Engineer: The target is a Rap1a immunity protein domain-containing protein from Rhodomicrobium.

Target sequence: MSRAVRRWIAAVLAIFWLAMTGAVQADDGYTAADMLADCKPILRLAKPGSNPDELELEDTFATGNCWGAFLTVQQLLITRLETDRDPLLQVCVPEGVSLLHLIQIFDRFARLNPARQTEPFTTVAMAALRSGFPCSGK

Starting minibinder: SREARKLLVELHMITLLLTVILLKEEGFSPRDLAAILVFMYRQQTANASDEEREIADRIYEEAREIIRQ

In silico complex, binder last:
């Protein structure tokens, strides 16, 4: 198994992510508010100094959906950094940033921007990550 | 058409199943694989008809079994 195959899979996930968010059809699909609700159990487990690898995640669709969404985004961002010096998404996540931290950035951004909570989750998530991890010092 | 939408759902879910298999080979943990599967399943089934959901559920369970192995 090669990095090229993993990158191909991450690219497929990216296309799937964009196609599945209703980019072609405007509907009241999965919103930032919906993801806030799904992420709440994970955020309640977060304590200062918590090891994200040792979190006792509930085996629920809500928890899996939240964790899986941000895992997918993380894989997409890692793949872009490996293949493109100037990331097209304008998000530069430092090495070692945990999924929990990404979820916390999203939570804070969405709560600080309540008018945007009715927007599609993927739109708000990318805005949140762009705000939290801008690509400074190009 | 109804048949085209069912085929599209089946193709998307099979693509997800293949992705789970390959990510497992890349060393993703069962927790992380299950989380990706749940996320993509919810995206696929958000506006699915009963027939489309039945197809997605069958393939979802196949993917869950692969994760358990």
């Amino acid at each position: 198994m090669s990095r090229a195959v993993r990158r191909w899979i991450a690219a497929v996930l990216a296309i799937f992510w964009l196609a599945m968010t209703g980019a072609v059809q405007a509907d009241d699909g999965y919103t930032a508010a919906d993801m806030l609700a799904d992420c709440k159990p994970i955020l309640r487990l977060a304590k200062p100094g918590s090891n994200p690898d040792e979190l006792e995640l509930e085996d629920t669709f809500a928890t899996g959906n939240c964790w899986g969404a941000f895992l997918t985004v993380q894989q997409l961002l890692i793949t872009r950094l490996e293949t493109d010096r100037d990331p097209l998404l304008q998000v530069c996540v430092p090495e070692g940033v945990s999924l929990l931290h990404l979820i916390q950035i999203f939570d804070r951004f969405a709560r600080l921007n309540p008018a945007r909570q009715t927007e599609p989750f993927t739109t708000v998530a990318m805005a949140a990550l762009r705000s939290g991890f801008p690509c400074s010092g190009k | 058409s109804r048949e085209a939408r069912k085929l599209l759902v089946e193709l998307h879910m099979i693509t997800l199943l293949l992705t789970v298999i390959l990510l497992k080979e890349e060393g993703f943990s069962p927790r992380d694989l299950a989380a990706i599967l749940v996320f993509m399943y919810r995206q696929q089934t958000a506006n699915a008809s009963d027939e489309e959901r039945e197809i997605a559920d069958r393939i979802y369970e196949e993917a869950r079994e692969i994760i358990r192995q």

Analyst: All structures and effects on binding here come from a computer model's assessment of the interface, not from measurement.

Engineer: The first mutant is H12A+Q44I. The binder's H12, in helix 1, rests against target F16, which Q44 in helix 2 only grazes. What happens?

Analyst: It is predicted to bind worse than the start, and the model cannot place it reliably. Losing the histidine ring may cost packing, but the two changes cannot be separated.

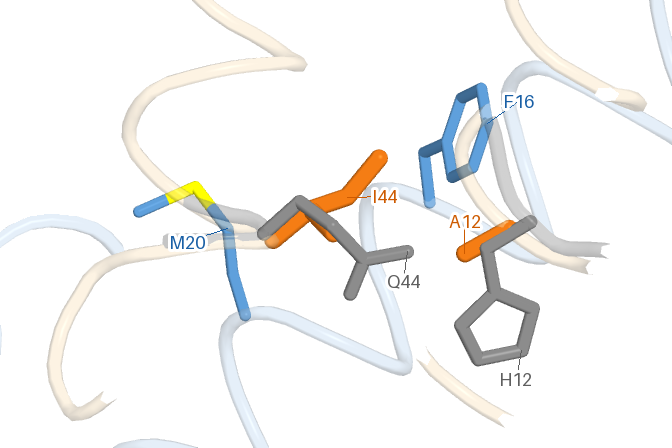
H12A+Q44I near target F16 and M20, with old side chains gray, new ones orange and target residues blue. Dashes in these pictures mark polar contacts in a single prediction; the text goes by what most predictions agree on, which may be fewer bonds.

Engineer: What about F28N, in the binder loop that lies against target Q75?

Analyst: By the model, it is less likely to bind. No dependable arrangement emerges; a small amide probably cannot cover the surface that the ring does.

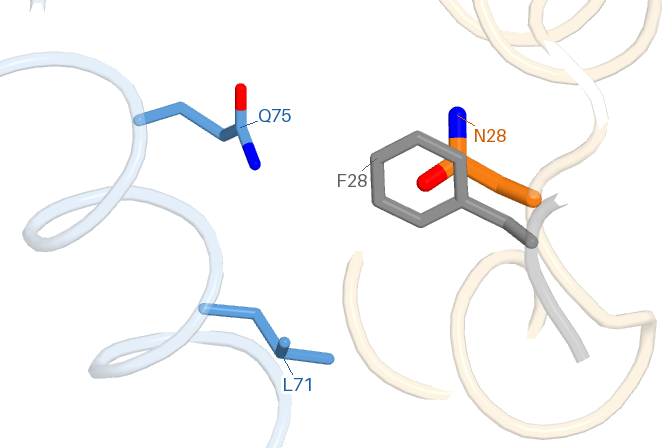
F28N beside target L71 and Q75.

Engineer: E26W replaces a helix 1 glutamate that forms a salt bridge with target R6.

Analyst: Predicted binding is worse, with no clear docking. Tryptophan can stack against arginine, but that apparently does not replace the charge pair.

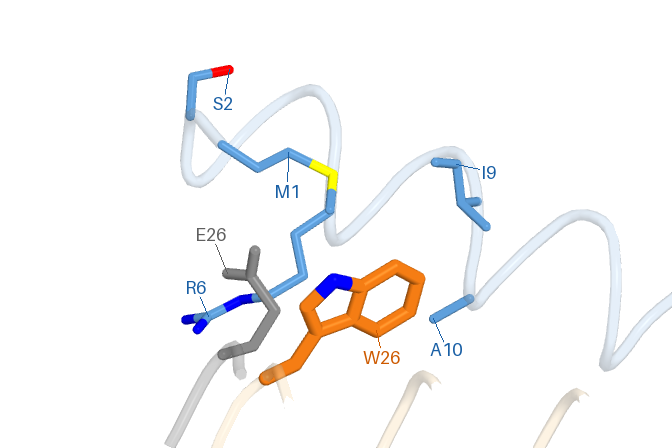
E26W with target R6, I9 and A10.

Engineer: And L22D? This helix 1 leucine touches target V5 and I9.

Analyst: That mutant is predicted to bind worse, and its placement is uncertain. Burying a carboxylate against hydrocarbon side chains is probably costly.

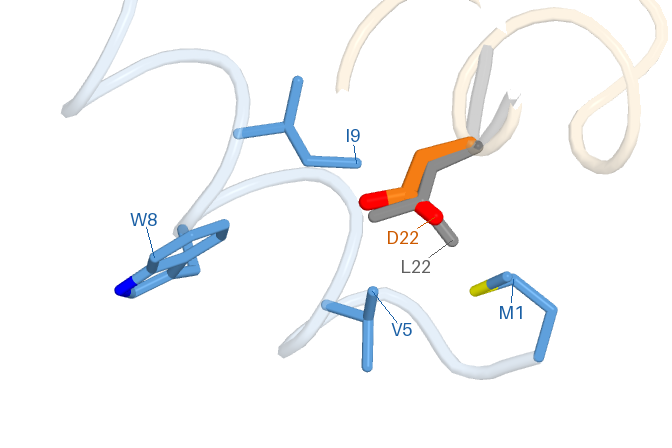
L22D overlaid on the earlier pose, near target V5, W8 and I9.

Engineer: How does Q44L fare, given the glutamine's faint contact with target F16?

Analyst: The model rates it less likely to bind and settles on no complex. So slight an original contact does not explain the loss.

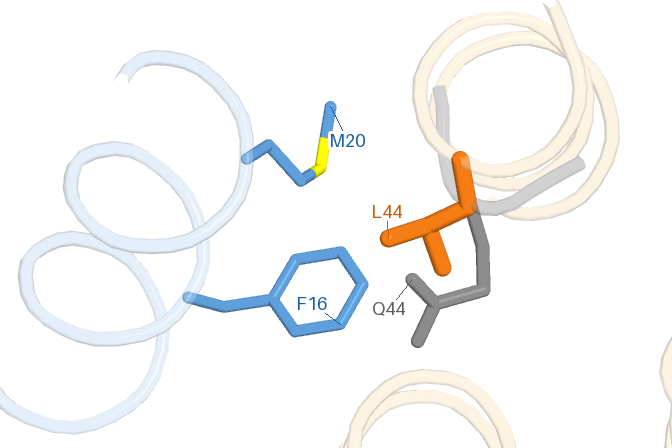
Q44L near target F16 and M20.

Engineer: F39E changes a helix 2 ring that sits among target W17, G68, A69 and T72.

Analyst: It binds worse in the prediction, without a reliable fit. Glycine and alanine leave room for a ring on the target helix, and that uncharged hollow probably suits glutamate poorly.

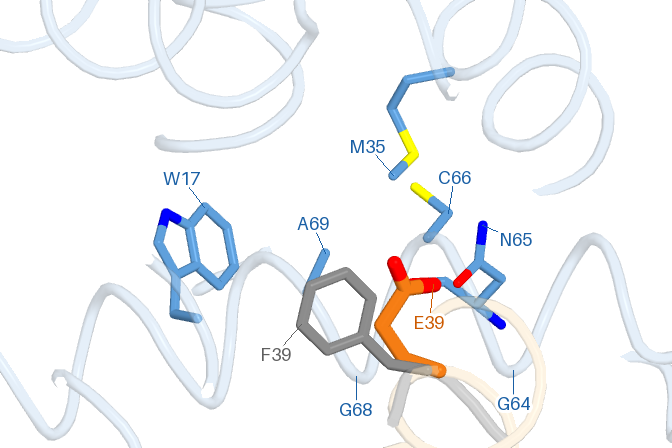
F39E overlaid on the earlier pose, near target W17, M35, G68 and A69.

Engineer: Take F28S+M40R. The binder's F28 meets target Q75, and M40 in helix 2 meets target L13 and F16.

Analyst: The pair is predicted to bind worse, with no trustworthy pose. The lost ring, the charge among nonpolar groups or both could be responsible. The start remains the incumbent.

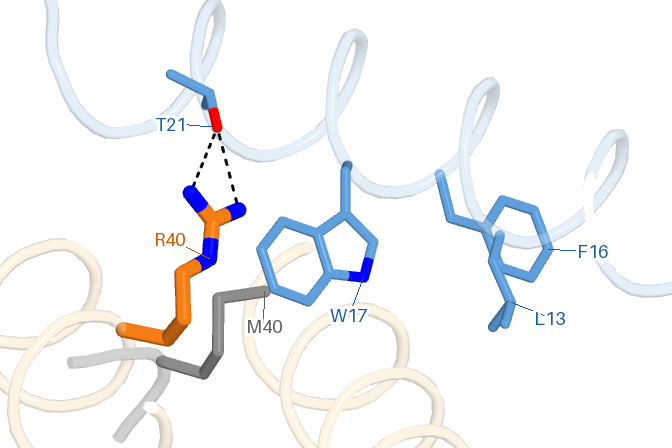
M40R with target L13, F16 and W17.

Engineer: What of D32P? This helix 2 aspartate hydrogen-bonds to target W67 and touches L71.

Analyst: Binding is less likely, by the model, and the docking is unresolved. Proline cannot make that side-chain hydrogen bond and may also distort the helix.

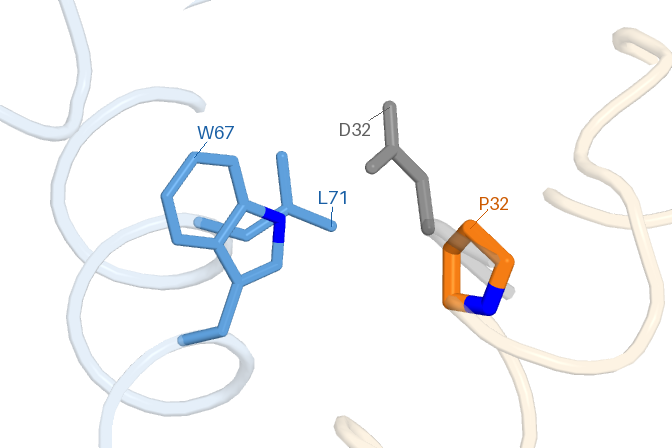
D32P beside target W67 and L71.

Engineer: Next is T19I+I36M. In helix 1, T19 brushes target I9; in helix 2, I36 leans on target L71.

Analyst: This mutant is predicted to bind better and becomes the incumbent. The binder shifts, setting I19 against target L13 and A14, and M36 against target L71, T72 and L76. Binder L11 gains target M20, and binder H12 gains target W17 and M20. Meanwhile, binder L23 leaves target I9, and binder D32 and A35 let go of target W67. Broader nonpolar packing probably outweighs these losses, though this comparison cannot divide the credit.

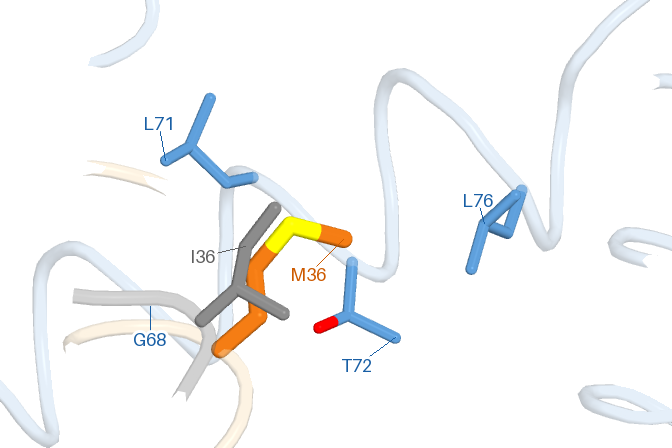
I36M with target L71, T72 and L76.

Engineer: On that incumbent, what does M40Y do? The methionine now lies against target W17.

Analyst: It makes binding far less likely, by the model, and leaves no credible placement. A rigid, bulky ring may not fit where flexible methionine does.

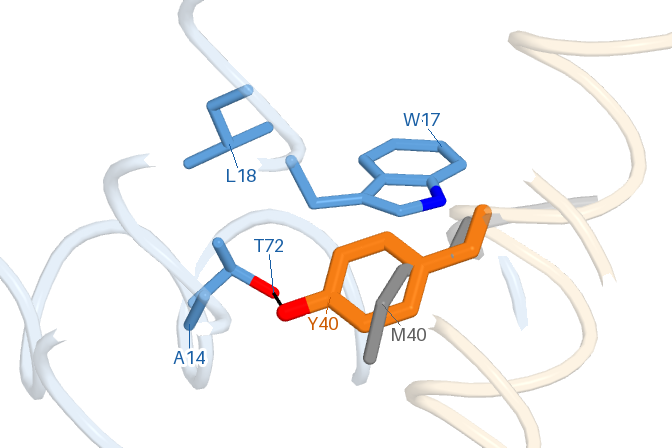
M40Y near target A14, W17 and L18.

Engineer: Consider L22Q+N47G. Binder L22 covers target R6, I9 and A10, while N47, in the loop after helix 2, touches target D28.

Analyst: Predicted binding is far worse, with no settled complex. Polarity at position 22 may hurt, as L22D suggests, but glycine also removes a side chain and could loosen the loop.

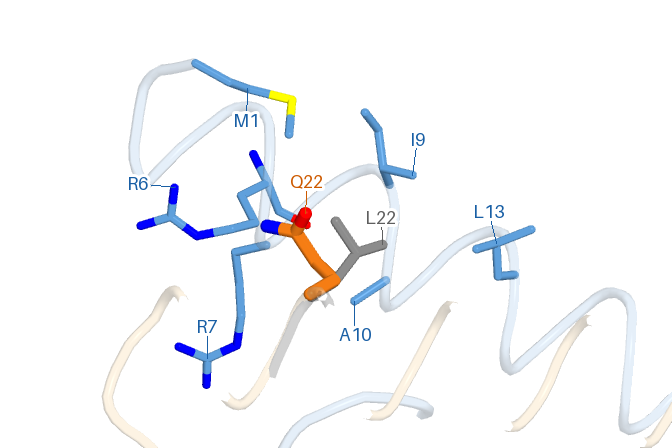
L22Q overlaid on the earlier pose, near target R6, I9 and A10.

Engineer: And E26Y, where the glutamate now forms salt bridges with target R3 and R6?

Analyst: The model expects far worse binding and cannot dock it convincingly. Both aromatic replacements lose, suggesting that this basic patch prefers a negative charge.

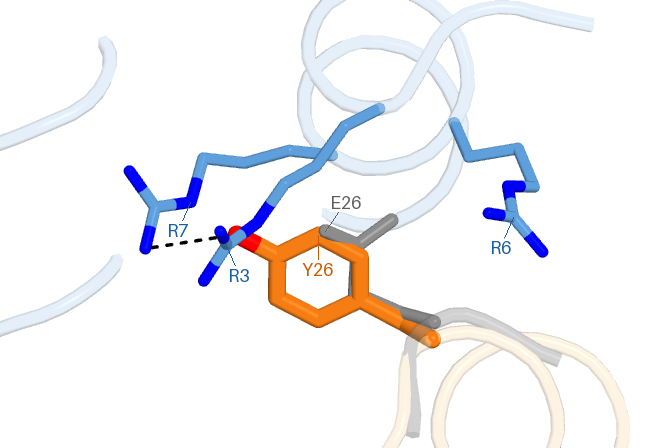
E26Y with target R3, R6 and R7.

Engineer: L16A shortens a helix 1 leucine that has no consistent contact with the target.

Analyst: It is predicted to bind far better and is carried forward. A16 only grazes target W17, but binder L8 and T15 gain target M20, and binder R42 gains target F61. Removing bulk may let helix 1 settle more closely against the target.

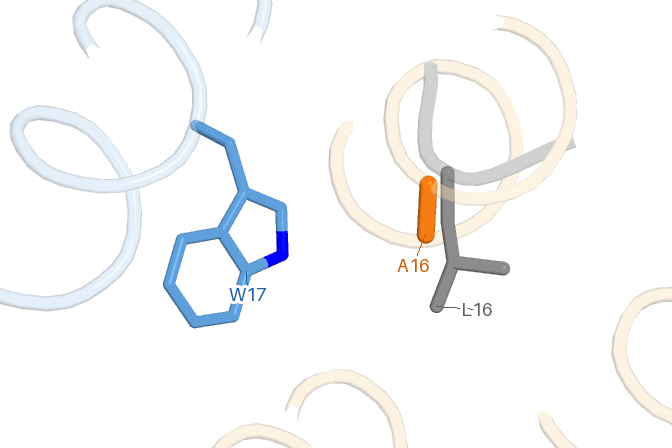
L16A beside target W17.

Engineer: Y60R is in helix 3, where the tyrosine now makes no lasting target contact either.

Analyst: Predicted binding is about the same, so the incumbent keeps Y60. The arginine just skims target F61, probably too peripherally to matter.

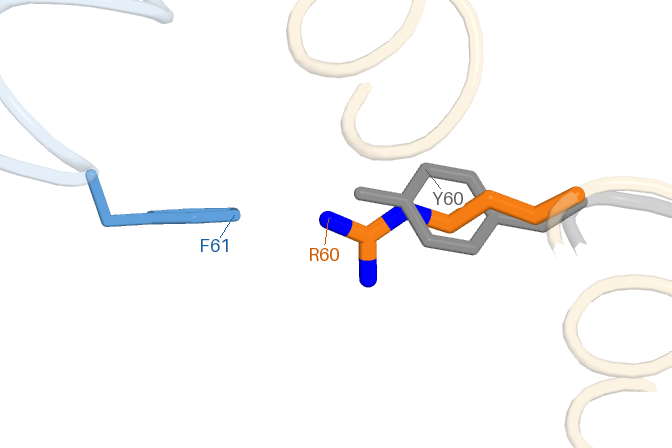
Y60R beside target F61.

Engineer: What about F39N? The ring now contacts target W17, M35, G68, A69, T72 and F121.

Analyst: By the model, that mutant is far less likely to bind, and its position is uncertain. Asparagine is neutral yet loses as glutamate does, so the pocket seems to need nonpolar bulk.

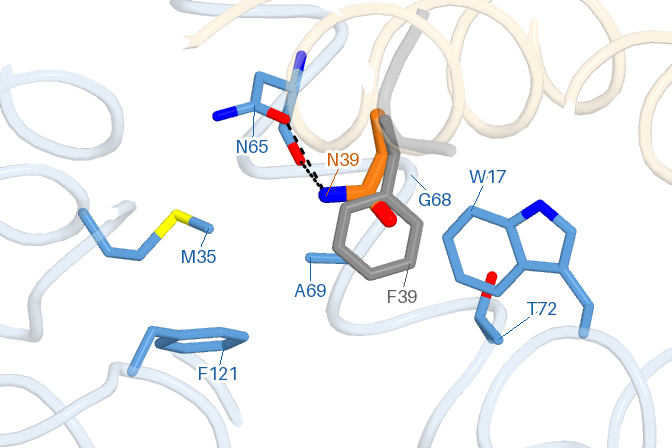
F39N among target W17, M35, G68, A69, T72 and F121.

Engineer: I19T restores threonine where isoleucine rests on target L13 and A14.

Analyst: It is predicted to bind far worse, with no reliable docking. Since binder M36 stays, this isolates I19 as important in the incumbent. Threonine is also branched, but probably too small and polar for this patch.

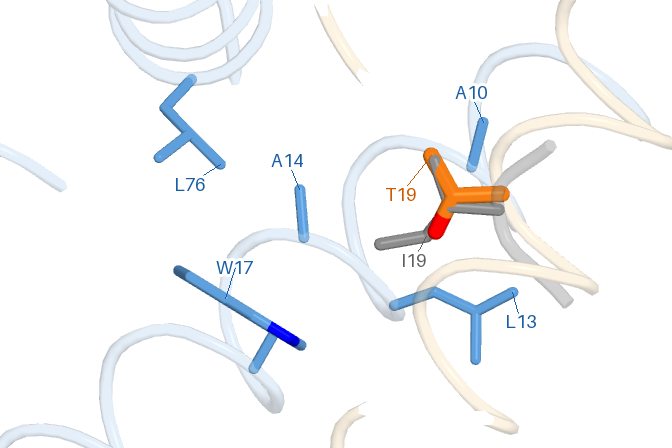
I19T near target A10, L13 and A14.

Engineer: And I19F, replacing the same isoleucine against target L13 and A14?

Analyst: Modelled binding is far worse again. The ring touches target A10, A14 and Q75, but not L13. Binder M36 gains target G68, while both it and binder L23 lose target L76. The ring appears too large to preserve the neighboring packing.

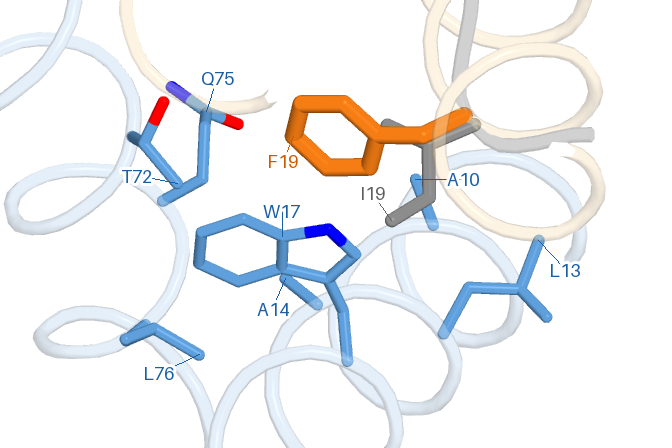
I19F with target A10, L13, A14, Q75 and L76.

Engineer: Q44T alters a glutamine that now lightly touches target V24.

Analyst: The model finds it more likely to bind, making it the incumbent. T44 brushes target W17 and V24, and binder A46 gains target Q25. A compact polar residue may fit here better than leucine, though Q44L belongs to the earlier pose and these light contacts explain little.

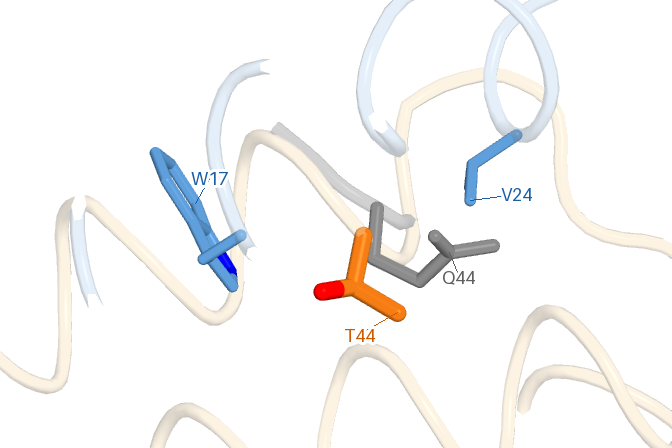
Q44T near target W17 and V24.

Engineer: How about T44K+N47L? T44 skims target W17 and V24, while binder N47 touches target Q25 and D28 and hydrogen-bonds to the Q25 backbone.

Analyst: That pair is predicted to bind far worse, so the incumbent stands. K44 meets target V24, and L47 keeps target D28 but loses Q25. Binder R5 and H12 lose hydrogen bonds to the target backbone at V24 and W17, respectively, and H12 leaves target M20. Either change might be unsettling helix 1.

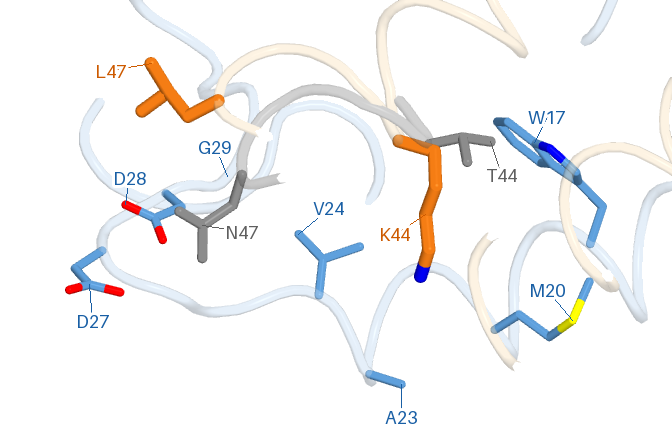
T44K+N47L near target W17, M20, V24 and D28.

Engineer: Which design is best overall?

Analyst: The one carrying L16A+T19I+I36M+Q44T. It is predicted to bind far better than the start, with a confidently modelled interface.

Its sequence: SREARKLLVELHMITALLIVILLKEEGFSPRDLAAMLVFMYRQTTANASDEEREIADRIYEEAREIIRQ

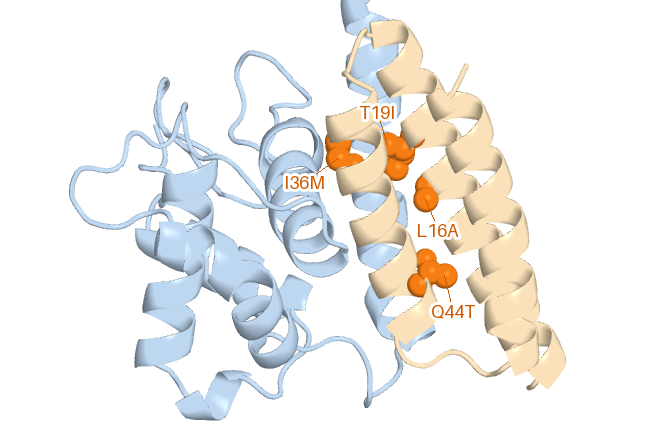
The final complex, with the target pale blue, the binder pale orange and side chains that differ from the start as orange spheres.

Engineer: So what does this target want from a binder?

Analyst: The predictions favor a closely fitted nonpolar center. On the binder, that means an aromatic F39 in the pocket by target W17, G68 and A69, a medium-sized aliphatic I19 against target L13 and A14, a nonpolar L22 by target I9 and A10, and a flexible M40 on target W17. Binder M36 extends the packing to target L76, though its own contribution is never isolated. Nearby, they favor a small residue at binder position 16 and a compact threonine at 44.

Around that center, they favor an acidic E26 facing target R6 and a ring at binder position 28, by target R7 and Q75. The modelled complex also has hydrogen bonds from binder H12 to target W17 and T21 and from binder N47 to target Q25, plus a salt bridge from binder R42 to target D38, although no single change tests these.

The predictions argue against polar or charged side chains at binder positions 19, 22 and 39, aromatic rings at 19, 26 and 40, and proline at 32.